# Fitting a helical minibinder to the loops of an MBL fold hydrolase

How can a helix make close contact with a surface built mostly from loops, where aromatic rings lie among polar and charged groups? That was the problem posed by this site on an MBL fold hydrolase from Bacteroidota. Burying a ring is generally favorable, but burying its polar neighbor carries a cost unless a new partner replaces the lost water.

The target sequence, possibly one domain of the protein: MIEIQHFTYNPFQENTYLLINDLQECIIIDPGCYFENERNELLQYIANRKLKVVKLWNTHCHLDHIFSNNLVSNTYDVLPVIHPLEQVILDHSQQTALMYGLPFPPSPQPNTFFEDGETITWGKDKIQVILTPGHSPGSVSFYCAEQAFLIAGDVLFYESVGRTDFPHCSHADLMDSIKNKLFLLPDQVKVFPGHGPATTIGHEKVHNPFIS

The starting minibinder, 94 residues long: GLKEEALKAYKEFVDSGLAYPAKVKFFFALGYMVQFVLDKGLKEEPEEGRRAMYKALVDFRDAPHKGLSEEELKEIARKLAEKVLSLYELAEKQ

This is the structural model for those sequences.
């Protein structure tokens, strides 16, 4: 049984997720802490709950989702896991940070990668990786069928969708990912997005103004 | 100080015609002020300040998708800056 805890960090209001299993193991997804109080909050929560951090996952590698990859990696001796198509975004992250004037400690490089469609077994729990490109070339979403939840990243939001006006984006790919992958999931699946409040697949099918 | 940097970043953002790089610098300048407020432990309005900042940031993030005009976005930016500055000034007095 997976517990989902989240924190909203940095001025982009990015959602960092902790997945916690019955063994007190923890997967950190998209650690976006930027300011010192945010970093301290994350570390203190993990220590106070006595969690063992076993994985660091990134849905994608835009700056706001990786600001604390370095902190997490150095603290818990884990490396980020990404889809190979996201490597180009990660490789340019320090140059992108310089362009925006947003210094942050460089993310460590991954040595393990997601594969589209793979099922990750975590104790008694199973999480499916779904490649959902468009907002970035290697965006992934994490789906737990048994508990009916989706960690979406910046693909599907409450009555909105990810931006596609950056380099390496594709609006057509984003629409395909949503319509032909995420909207095939059951309507009751709860969507935990990279920004903003949670939603459901069923709600977005009916009410999302950006999807025709 | 933090106040002067935030006001400078706000003016640069508005004067740039809401250019994305200036928007990012503005948001992070406000973020430093919010960090100061949190470190001081403001007791009166911390939840309202965070909610107002969150709403304004979400509105800016989604603006191309919502069709907001430049003038509407400037007004949201002004309200965000005023709210964060108000919380900053309260925290300084503590």
């Amino acid at each position: 049984m997976i517990e989902i805890q989240h924190f909203t960090y940095n001025p982009f209001q990015e959602n960092t997720y902790l997945l916690i299993n019955d063994l007190q193991e923890c997967i950190i997804i998209d650690p976006g802490c930027y300011f010192e109080n945010e970093r301290n909050e994350l570390l203190q929560y993990i220590a106070n709950r006595k969690l063992k951090v076993v994985k660091l996952w990134n849905t994608h590698c835009h700056l706001d989702h990786i600001f604390s990859n370095n902190l997490v990696s150095n603290t818990y001796d884990v490396l980020p896991v990404i889809h190979p198509l996201e490597q180009v975004i990660l490789d340019h992250s320090q140059q992108t940070a310089l362009m925006y004037g947003l210094p942050f400690p460089p993310s460590p490089q991954p040595n393990t990668f997601f594969e589209d469609g793979e099922t990750i077994t975590w104790g008694k729990d199973k999480i499916q990786v779904i490649l959902t490109p468009g907002h970035s070339p290697g965006s992934v979403s994490f789906y737990c069928a048994e508990q009916a939840f989706l960690i979406a990243g910046d693909v599907l939001f409450y009555e909105s969708v990810g931006r596609t006006d950056f380099p390496h984006c594709s609006h057509a790919d984003l629409m395909d990912s949503i319509k032909n992958k995420l909207f095939l999931l059951p309507d009751q699946v709860k969507v935990f997005p990279g920004h903003g409040p949670a939603t459901t697949i069923g709600h977005e099918k009916v009410h999302n103004p950006f999807i025709s | 100080g933090l106040k002067e940097e935030a006001l400078k970043a706000y003016k640069e953002f508005v004067d740039s015609g809401l250019a994305y790089p200036a928007k990012v610098k503005f948001f992070f300048a406000l973020g430093y002020m919010v960090q100061f407020v949190l470190d001081k432990g403001l007791k009166e309005e911390p939840e309202e300040g965070r909610r107002a900042m969150y709403k304004a940031l979400v509105d800016f993030r989604d603006a191309p998708h919502k069709g907001l005009s430049e003038e509407e976005l400037k007004e949201i930016a002004r309200k965000l800056a005023e709210k964060v500055l108000s919380l900053y000034e309260l925290a300084e007095k503590q």

Every structure and outcome here was predicted by computer, and none was measured in an experiment. In each round, a script made one or more mutations in the template, meaning the best binder design up to that point.

## Round 1: glycine 31 to aspartate

Gly31, in the binder's second helix, lay in light contact with the target's Pro11 and Phe35. Mutating it to aspartate was predicted to impair binding, and the variant could not be placed reliably on the target. A charged group probably fitted poorly so near two nonpolar side chains. Glycine stayed.

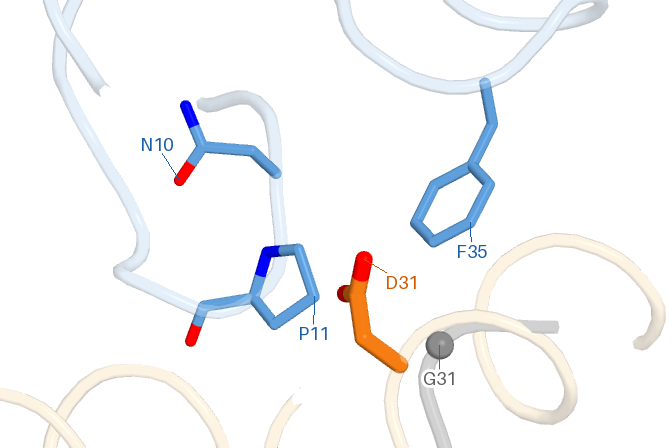
Glycine 31 to aspartate, overlaid on the template's pose, with the old residue gray, the new one orange and target Asn10, Pro11 and Phe35 blue. Only one of the repeated predictions is pictured each time, with dashes for its possible hydrogen bonds; only those that persist from model to model count as bonds in the text.

## Round 2: phenylalanine 27 to methionine

One turn earlier in that helix, Phe27 only grazed the target's Pro11. With methionine there, predicted affinity increased, and the variant became the template. Met27 rested against both Pro11 and Phe12 of the target, suggesting that a flexible chain followed this loop better than a rigid ring.

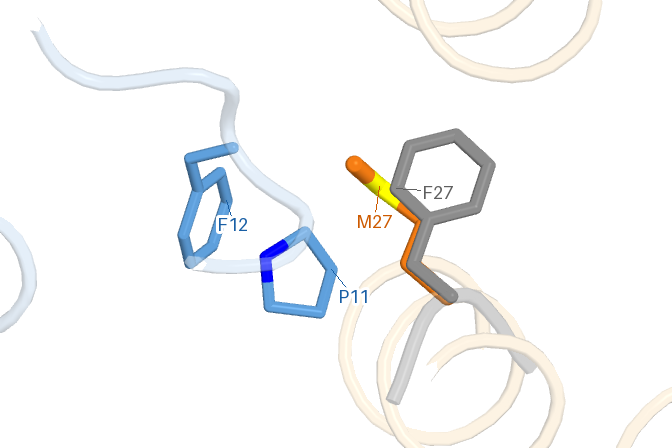
Phenylalanine 27 to methionine, beside target Pro11 and Phe12.

## Round 3: phenylalanine 28 to lysine

The neighboring binder residue, Phe28, nestled among the target's Pro11, Phe12, Tyr34, Phe67 and Leu102. Lysine came out far behind in the prediction and was discarded. No dependable binding arrangement emerged, plausibly because a charge had replaced a ring in a hydrophobic pocket.

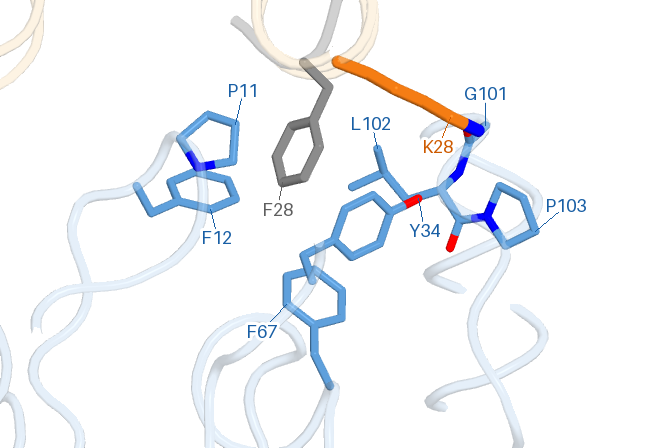
Phenylalanine 28 to lysine, overlaid on the template's pose among target Pro11, Phe12, Tyr34, Phe67 and Leu102.

## Round 4: tyrosine 32 to arginine

Tyr32, farther along the second helix, leaned on the target's Phe35. Arginine left predicted affinity essentially unchanged, so the template kept tyrosine. Arg32 still met Phe35, perhaps because its long chain and flat end could lie against a ring, although the binder's Met27 lost contact with target Pro11.

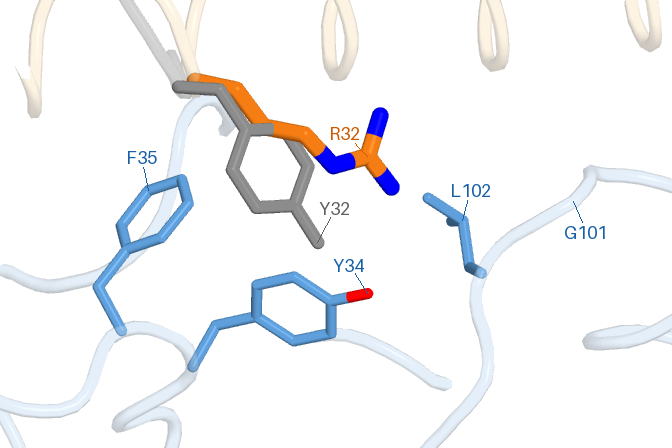
Tyrosine 32 to arginine, near target Tyr34, Phe35, Gly101 and Leu102.

## Round 5: tyrosine 54 to aspartate

In the template's third helix, Tyr54 made only marginal contact with the target's Gln13. Aspartate was predicted to stabilize the complex and was carried forward. Asp54 touched Gln13 just as lightly, so the contacts did not explain the gain.

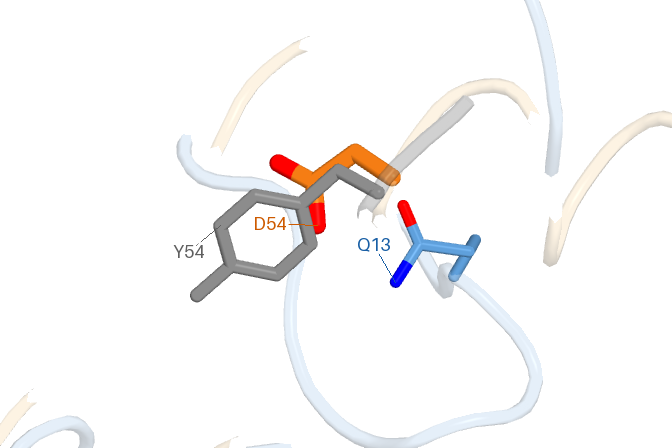
Tyrosine 54 to aspartate, beside target Gln13.

## Round 6: arginine 61 to lysine

Arg61, also in the third helix, lay against the target's Phe12 and hydrogen-bonded to its backbone. The modelled interface deteriorated with lysine, and arginine stayed. Lys61 contacted target Phe12 and His195 but lacked the hydrogen bond. Since the charge was conserved, arginine's reach and bonding geometry probably mattered.

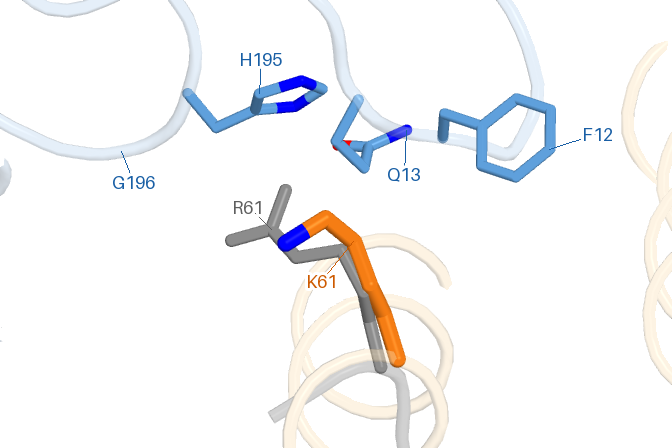
Arginine 61 to lysine, near target Phe12, Gln13 and His195.

## Round 7: lysine 23 to glutamine

Lys23, in the second helix, had no consistent partner on the target. Glutamine came out about level in the prediction and was not adopted in this round. It found no partner either, which likely explained the indifference.

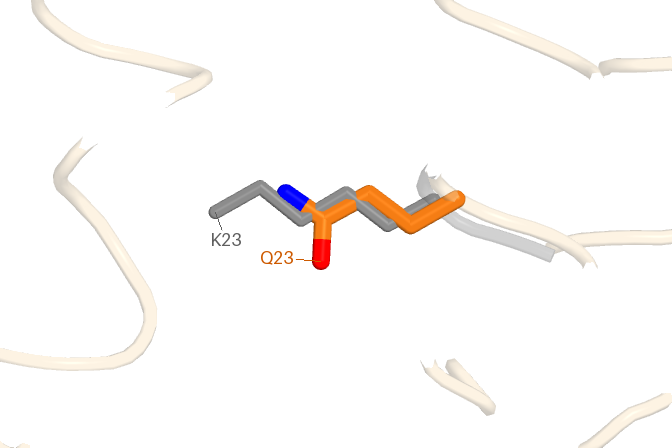
Lysine 23 to glutamine, with no target residue near enough to draw.

## Round 8: phenylalanine 28 to histidine

This mutation put a smaller ring where the binder's Phe28 met target Pro11, Phe12, Tyr34, Phe67 and Leu102. Predicted affinity decreased sharply, and the template stood. The variant had no well-defined placement, suggesting that histidine, though aromatic, was too polar or too small for the pocket.

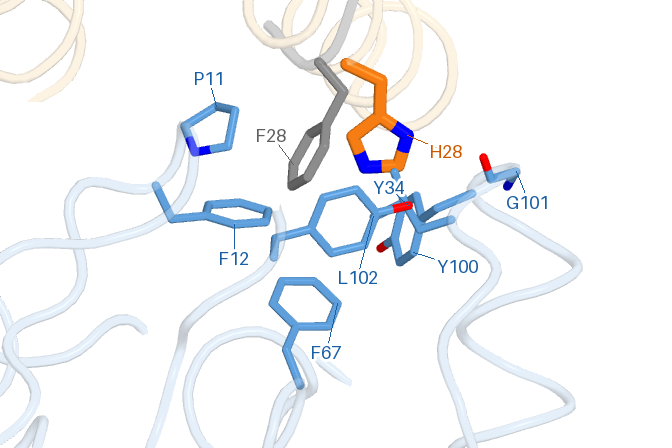
Phenylalanine 28 to histidine, overlaid on the template's pose among target Phe12, Tyr34, Phe67 and Leu102.

## Round 9: phenylalanine 28 to arginine

Arginine next took the place of Phe28 in the same nonpolar cluster. It was predicted to destabilize the complex severely and was dropped. The binder's position became uncertain, presumably because the pocket offered little compensation for stripping water from a guanidinium group.

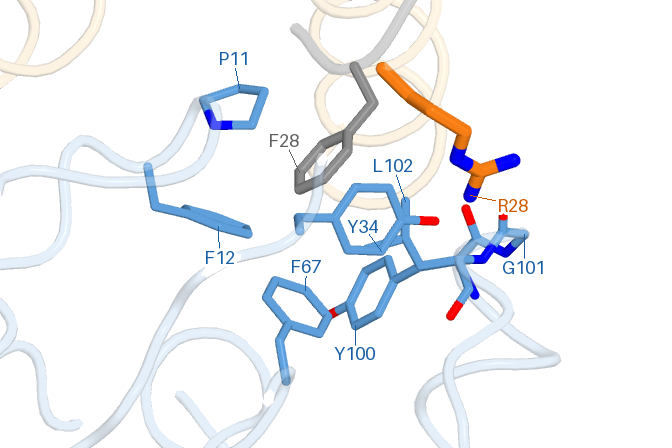
Phenylalanine 28 to arginine, overlaid on the template's pose among target Phe12, Tyr34, Phe67 and Leu102.

## Round 10: phenylalanine 28 to isoleucine, glycine 31 to arginine, aspartate 39 to tyrosine, aspartate 54 to serine

In the template, Phe28 filled its pocket, while Gly31 skimmed target Pro11 and Phe35. Asp39, in the same helix, brushed target Asn37, as Asp54 did Gln13. The combination fell far behind in the prediction and was set aside. No reliable complex was obtained. Losing the ring or crowding position 31 could have been responsible, but neither was isolated here.

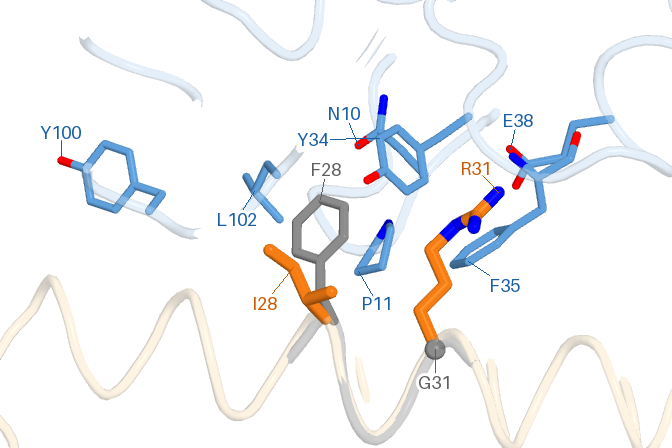
Phenylalanine 28 to isoleucine and glycine 31 to arginine, overlaid on the template's pose near target Pro11, Tyr34, Phe35 and Leu102.

## Round 11: tyrosine 32 to leucine

Leucine replaced the binder's Tyr32, whose ring rested on target Phe35. The modelled interface deteriorated greatly, so tyrosine remained. Leu32 scarcely reached Phe35. Because arginine had been tolerated, this position seemed to need length or a flat surface more than simple hydrophobicity.

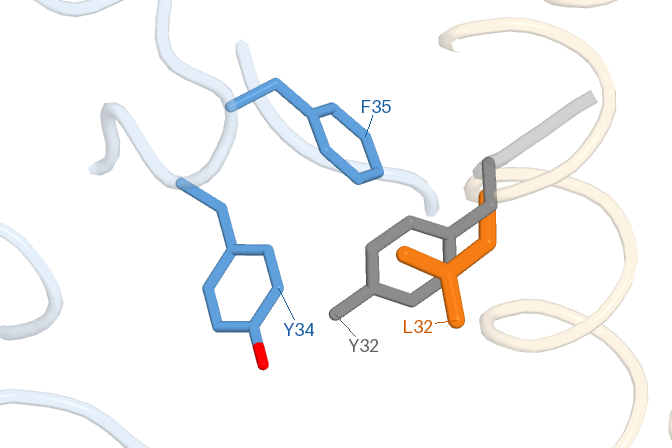
Tyrosine 32 to leucine, beside target Tyr34 and Phe35.

## Round 12: tyrosine 20 to glutamate, proline 21 to tryptophan, valine 24 to isoleucine, phenylalanine 28 to isoleucine

These positions lined one face of the binder's second helix. Tyr20 contacted target Tyr100, Arg163 and Phe166, with a hydrogen bond to Arg163. Pro21 met target Tyr100, Val24 met target Phe12, Tyr100 and Leu102, and Phe28 occupied its pocket. Together the mutations were predicted to impair binding heavily, and none was kept. The variant could not be positioned with confidence, probably because so much of a fitted surface had changed shape at once.

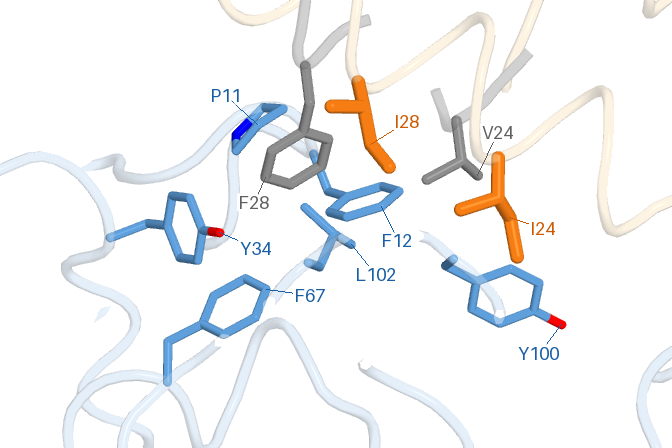
Phenylalanine 28 to isoleucine and valine 24 to isoleucine, near target Phe12, Tyr34, Tyr100 and Leu102.

## Round 13: phenylalanine 28 to methionine

Here a flexible, nonpolar chain replaced the binder ring held among target Pro11, Phe12, Tyr34, Phe67 and Leu102. Predicted affinity decreased steeply, and phenylalanine stayed. The binding arrangement was again unresolved. Polarity alone therefore could not explain the losses at this position, and the pocket apparently also required the size and flat shape of the phenyl ring.

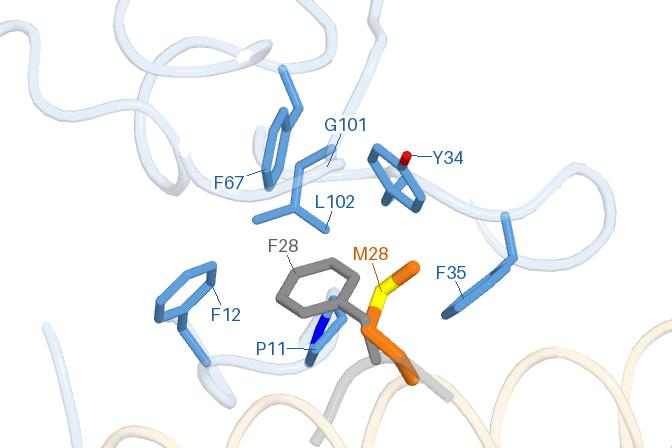
Phenylalanine 28 to methionine, among target Pro11, Phe12, Tyr34, Phe67 and Leu102.

## Round 14: tyrosine 32 to arginine, valine 34 to isoleucine, histidine 65 to tyrosine, leucine 90 to alanine

The binder's Tyr32 lay on target Phe35, and His65, in the third helix, grazed target Ser160 and Phe210. Val34 and Leu90, in the second and fourth helices, had no lasting target contact. This set was predicted to destabilize the complex greatly and was rejected.

Arg32 only brushed target Phe35 and Gly101, the other new residues held no contact, and binder Val58 separated from target Gln13. The smaller Ala90 might have loosened the binder's own fold, though no single cause could be identified.

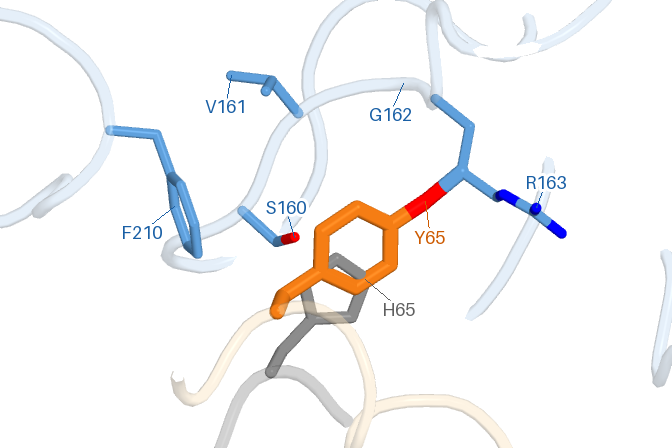
Histidine 65 to tyrosine, near target Ser160, Arg163 and Phe210.

## Round 15: methionine 27 to tyrosine, glycine 31 to alanine, glutamine 35 to asparagine, aspartate 54 to tyrosine

The binder's Met27 covered target Pro11 and Phe12, while Gln35, in the same helix, met target Phe35 and hydrogen-bonded to Asn37. Gly31 lightly touched target Pro11 and Phe35, as Asp54 did Gln13. The variant came out far behind in the prediction, leaving the template unchanged.

Tyr27 and Ala31 both contacted Pro11, with Tyr27 bonding to its backbone. Asn35 kept glutamine's partners, Tyr54 settled against Gln13, and binder Tyr32 gained a hydrogen bond to target Tyr34. However, binder positions 24 and 27 lost target Phe12, and Tyr20 lost target Phe166. Those losses, and the removal of two earlier gains, may have outweighed the new bonds.

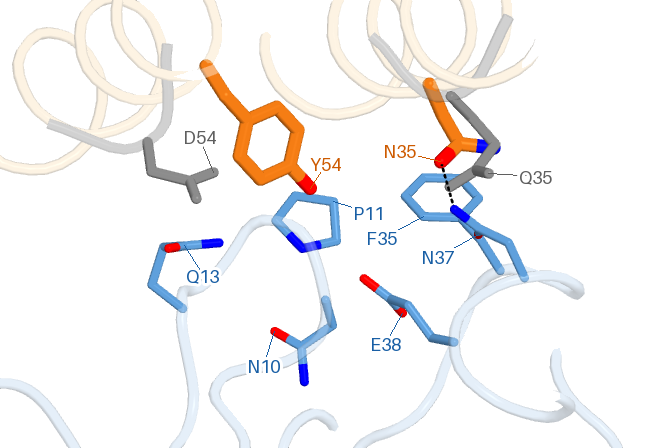
Glutamine 35 to asparagine and aspartate 54 to tyrosine, near target Pro11, Gln13, Phe35 and Asn37.

## Round 16: tyrosine 20 to alanine, glutamine 35 to threonine, leucine 38 to asparagine, histidine 65 to phenylalanine

The binder's Tyr20 engaged target Tyr100, Arg163 and Phe166, and Gln35 engaged target Phe35 and Asn37. Leu38, in the second helix, skimmed Asn37, while His65 skimmed target Ser160 and Phe210. A large decrease in predicted affinity ruled the set out. No trustworthy placement remained. Removing Tyr20's ring and its hydrogen bond was a plausible cause, but was never tested alone.

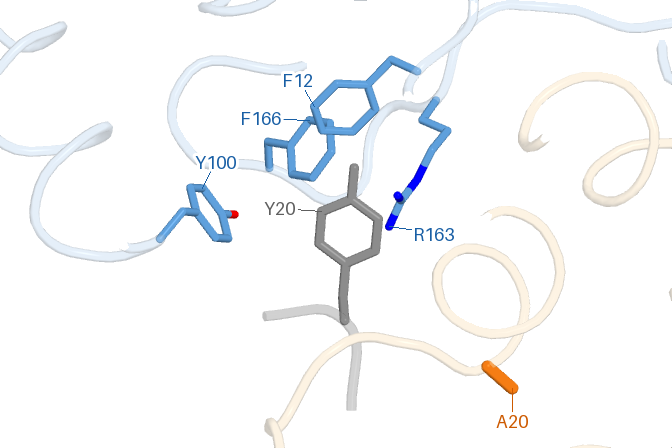
Tyrosine 20 to alanine, overlaid on the template's pose near target Phe12, Tyr100, Arg163 and Phe166.

## Round 17: histidine 65 to tyrosine

The binder's His65, in faint contact with target Ser160 and Phe210, was now mutated by itself. Tyrosine was predicted to impair binding and was not retained. Yet Tyr65 sat more fully against Phe210, and binder Tyr32 gained a hydrogen bond to target Tyr34, so the contacts left this loss unexplained.

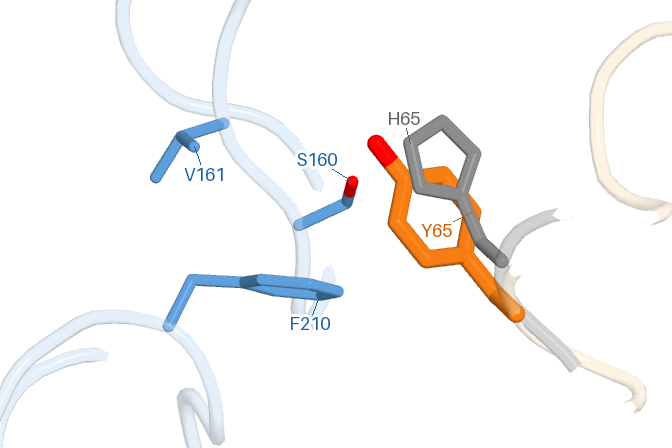
Histidine 65 to tyrosine, beside target Ser160, Val161 and Phe210.

## Round 18: proline 21 to valine, lysine 23 to glutamine, glutamine 35 to asparagine, leucine 85 to isoleucine

The binder's Pro21 rested on target Tyr100, and Gln35 met target Phe35 while bonding to Asn37. Neither Lys23 nor Leu85, in the fourth helix, had a regular target partner. The modelled interface improved greatly, and this variant became the template.

Val21 reached target Met99 as well as Tyr100, Gln23 grazed target Arg163, Asn35 preserved glutamine's contacts, and Ile85 made none. Binder Tyr32 now lay against target Tyr34 and hydrogen-bonded to it, and binder Met53 met target Pro11. In exchange, the binder's Met27 left Pro11, its Val58 left target Gln13, and its Arg61 lost the bond to target Phe12. Broader nonpolar contact at position 21 may have helped, but the gain could only be assigned to the whole set.

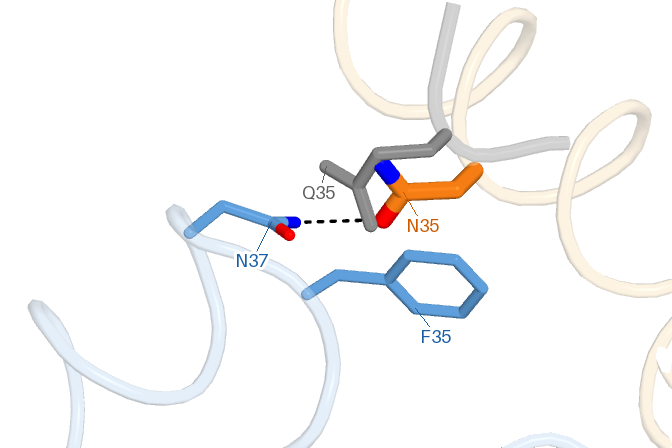
Glutamine 35 to asparagine, beside target Phe35 and Asn37.

## What the predictions favored

The best design overall came from round 18 and finished far ahead of the start in the prediction. It carried Val21, Gln23, Met27, Asn35, Asp54 and Ile85.

Its sequence: GLKEEALKAYKEFVDSGLAYVAQVKFMFALGYMVNFVLDKGLKEEPEEGRRAMDKALVDFRDAPHKGLSEEELKEIARKLAEKVISLYELAEKQ

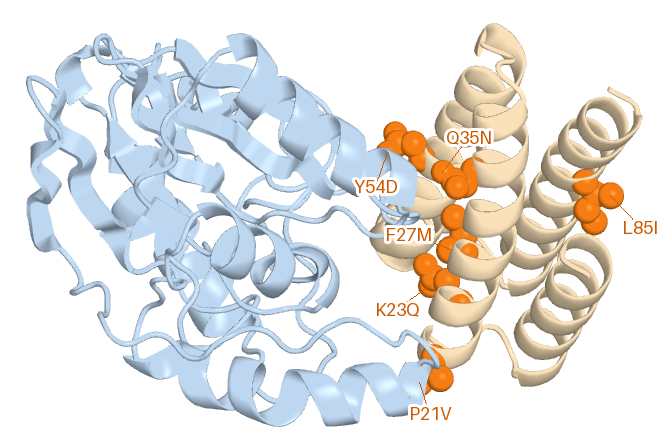
The whole final complex, with the target pale blue, the binder pale orange and side chains that differ from the start as orange spheres.

The predictions favored a helix presenting phenylalanine at position 28 to the target's Pro11, Phe12, Tyr34, Phe67 and Leu102. Beside it, the binder's aromatic Tyr20 and compact Val21 and Val24 covered the region around target Tyr100, while flexible Met27 met target Phe12. Position 32 did best with a side chain able to reach target Phe35, and an amide at position 35 supplied a hydrogen bond to target Asn37.

On the third helix, the predictions favored polar residues: aspartate at 54 beside target Gln13, arginine at 61 and histidine at 65. In the final model, Arg61 contacted target Phe157 and Arg163 and, like binder Asp62, bonded to target Ser160, while His65 bonded to the backbone of target Pro209.

The changes to avoid, by these predictions, were charged, polar or flexible replacements for Phe28, aspartate at 31, leucine at 32, lysine at 61 and tyrosine at 54 or 65. The modelled site appeared to reward a close match in shape more than added bulk or extra hydrogen bonds.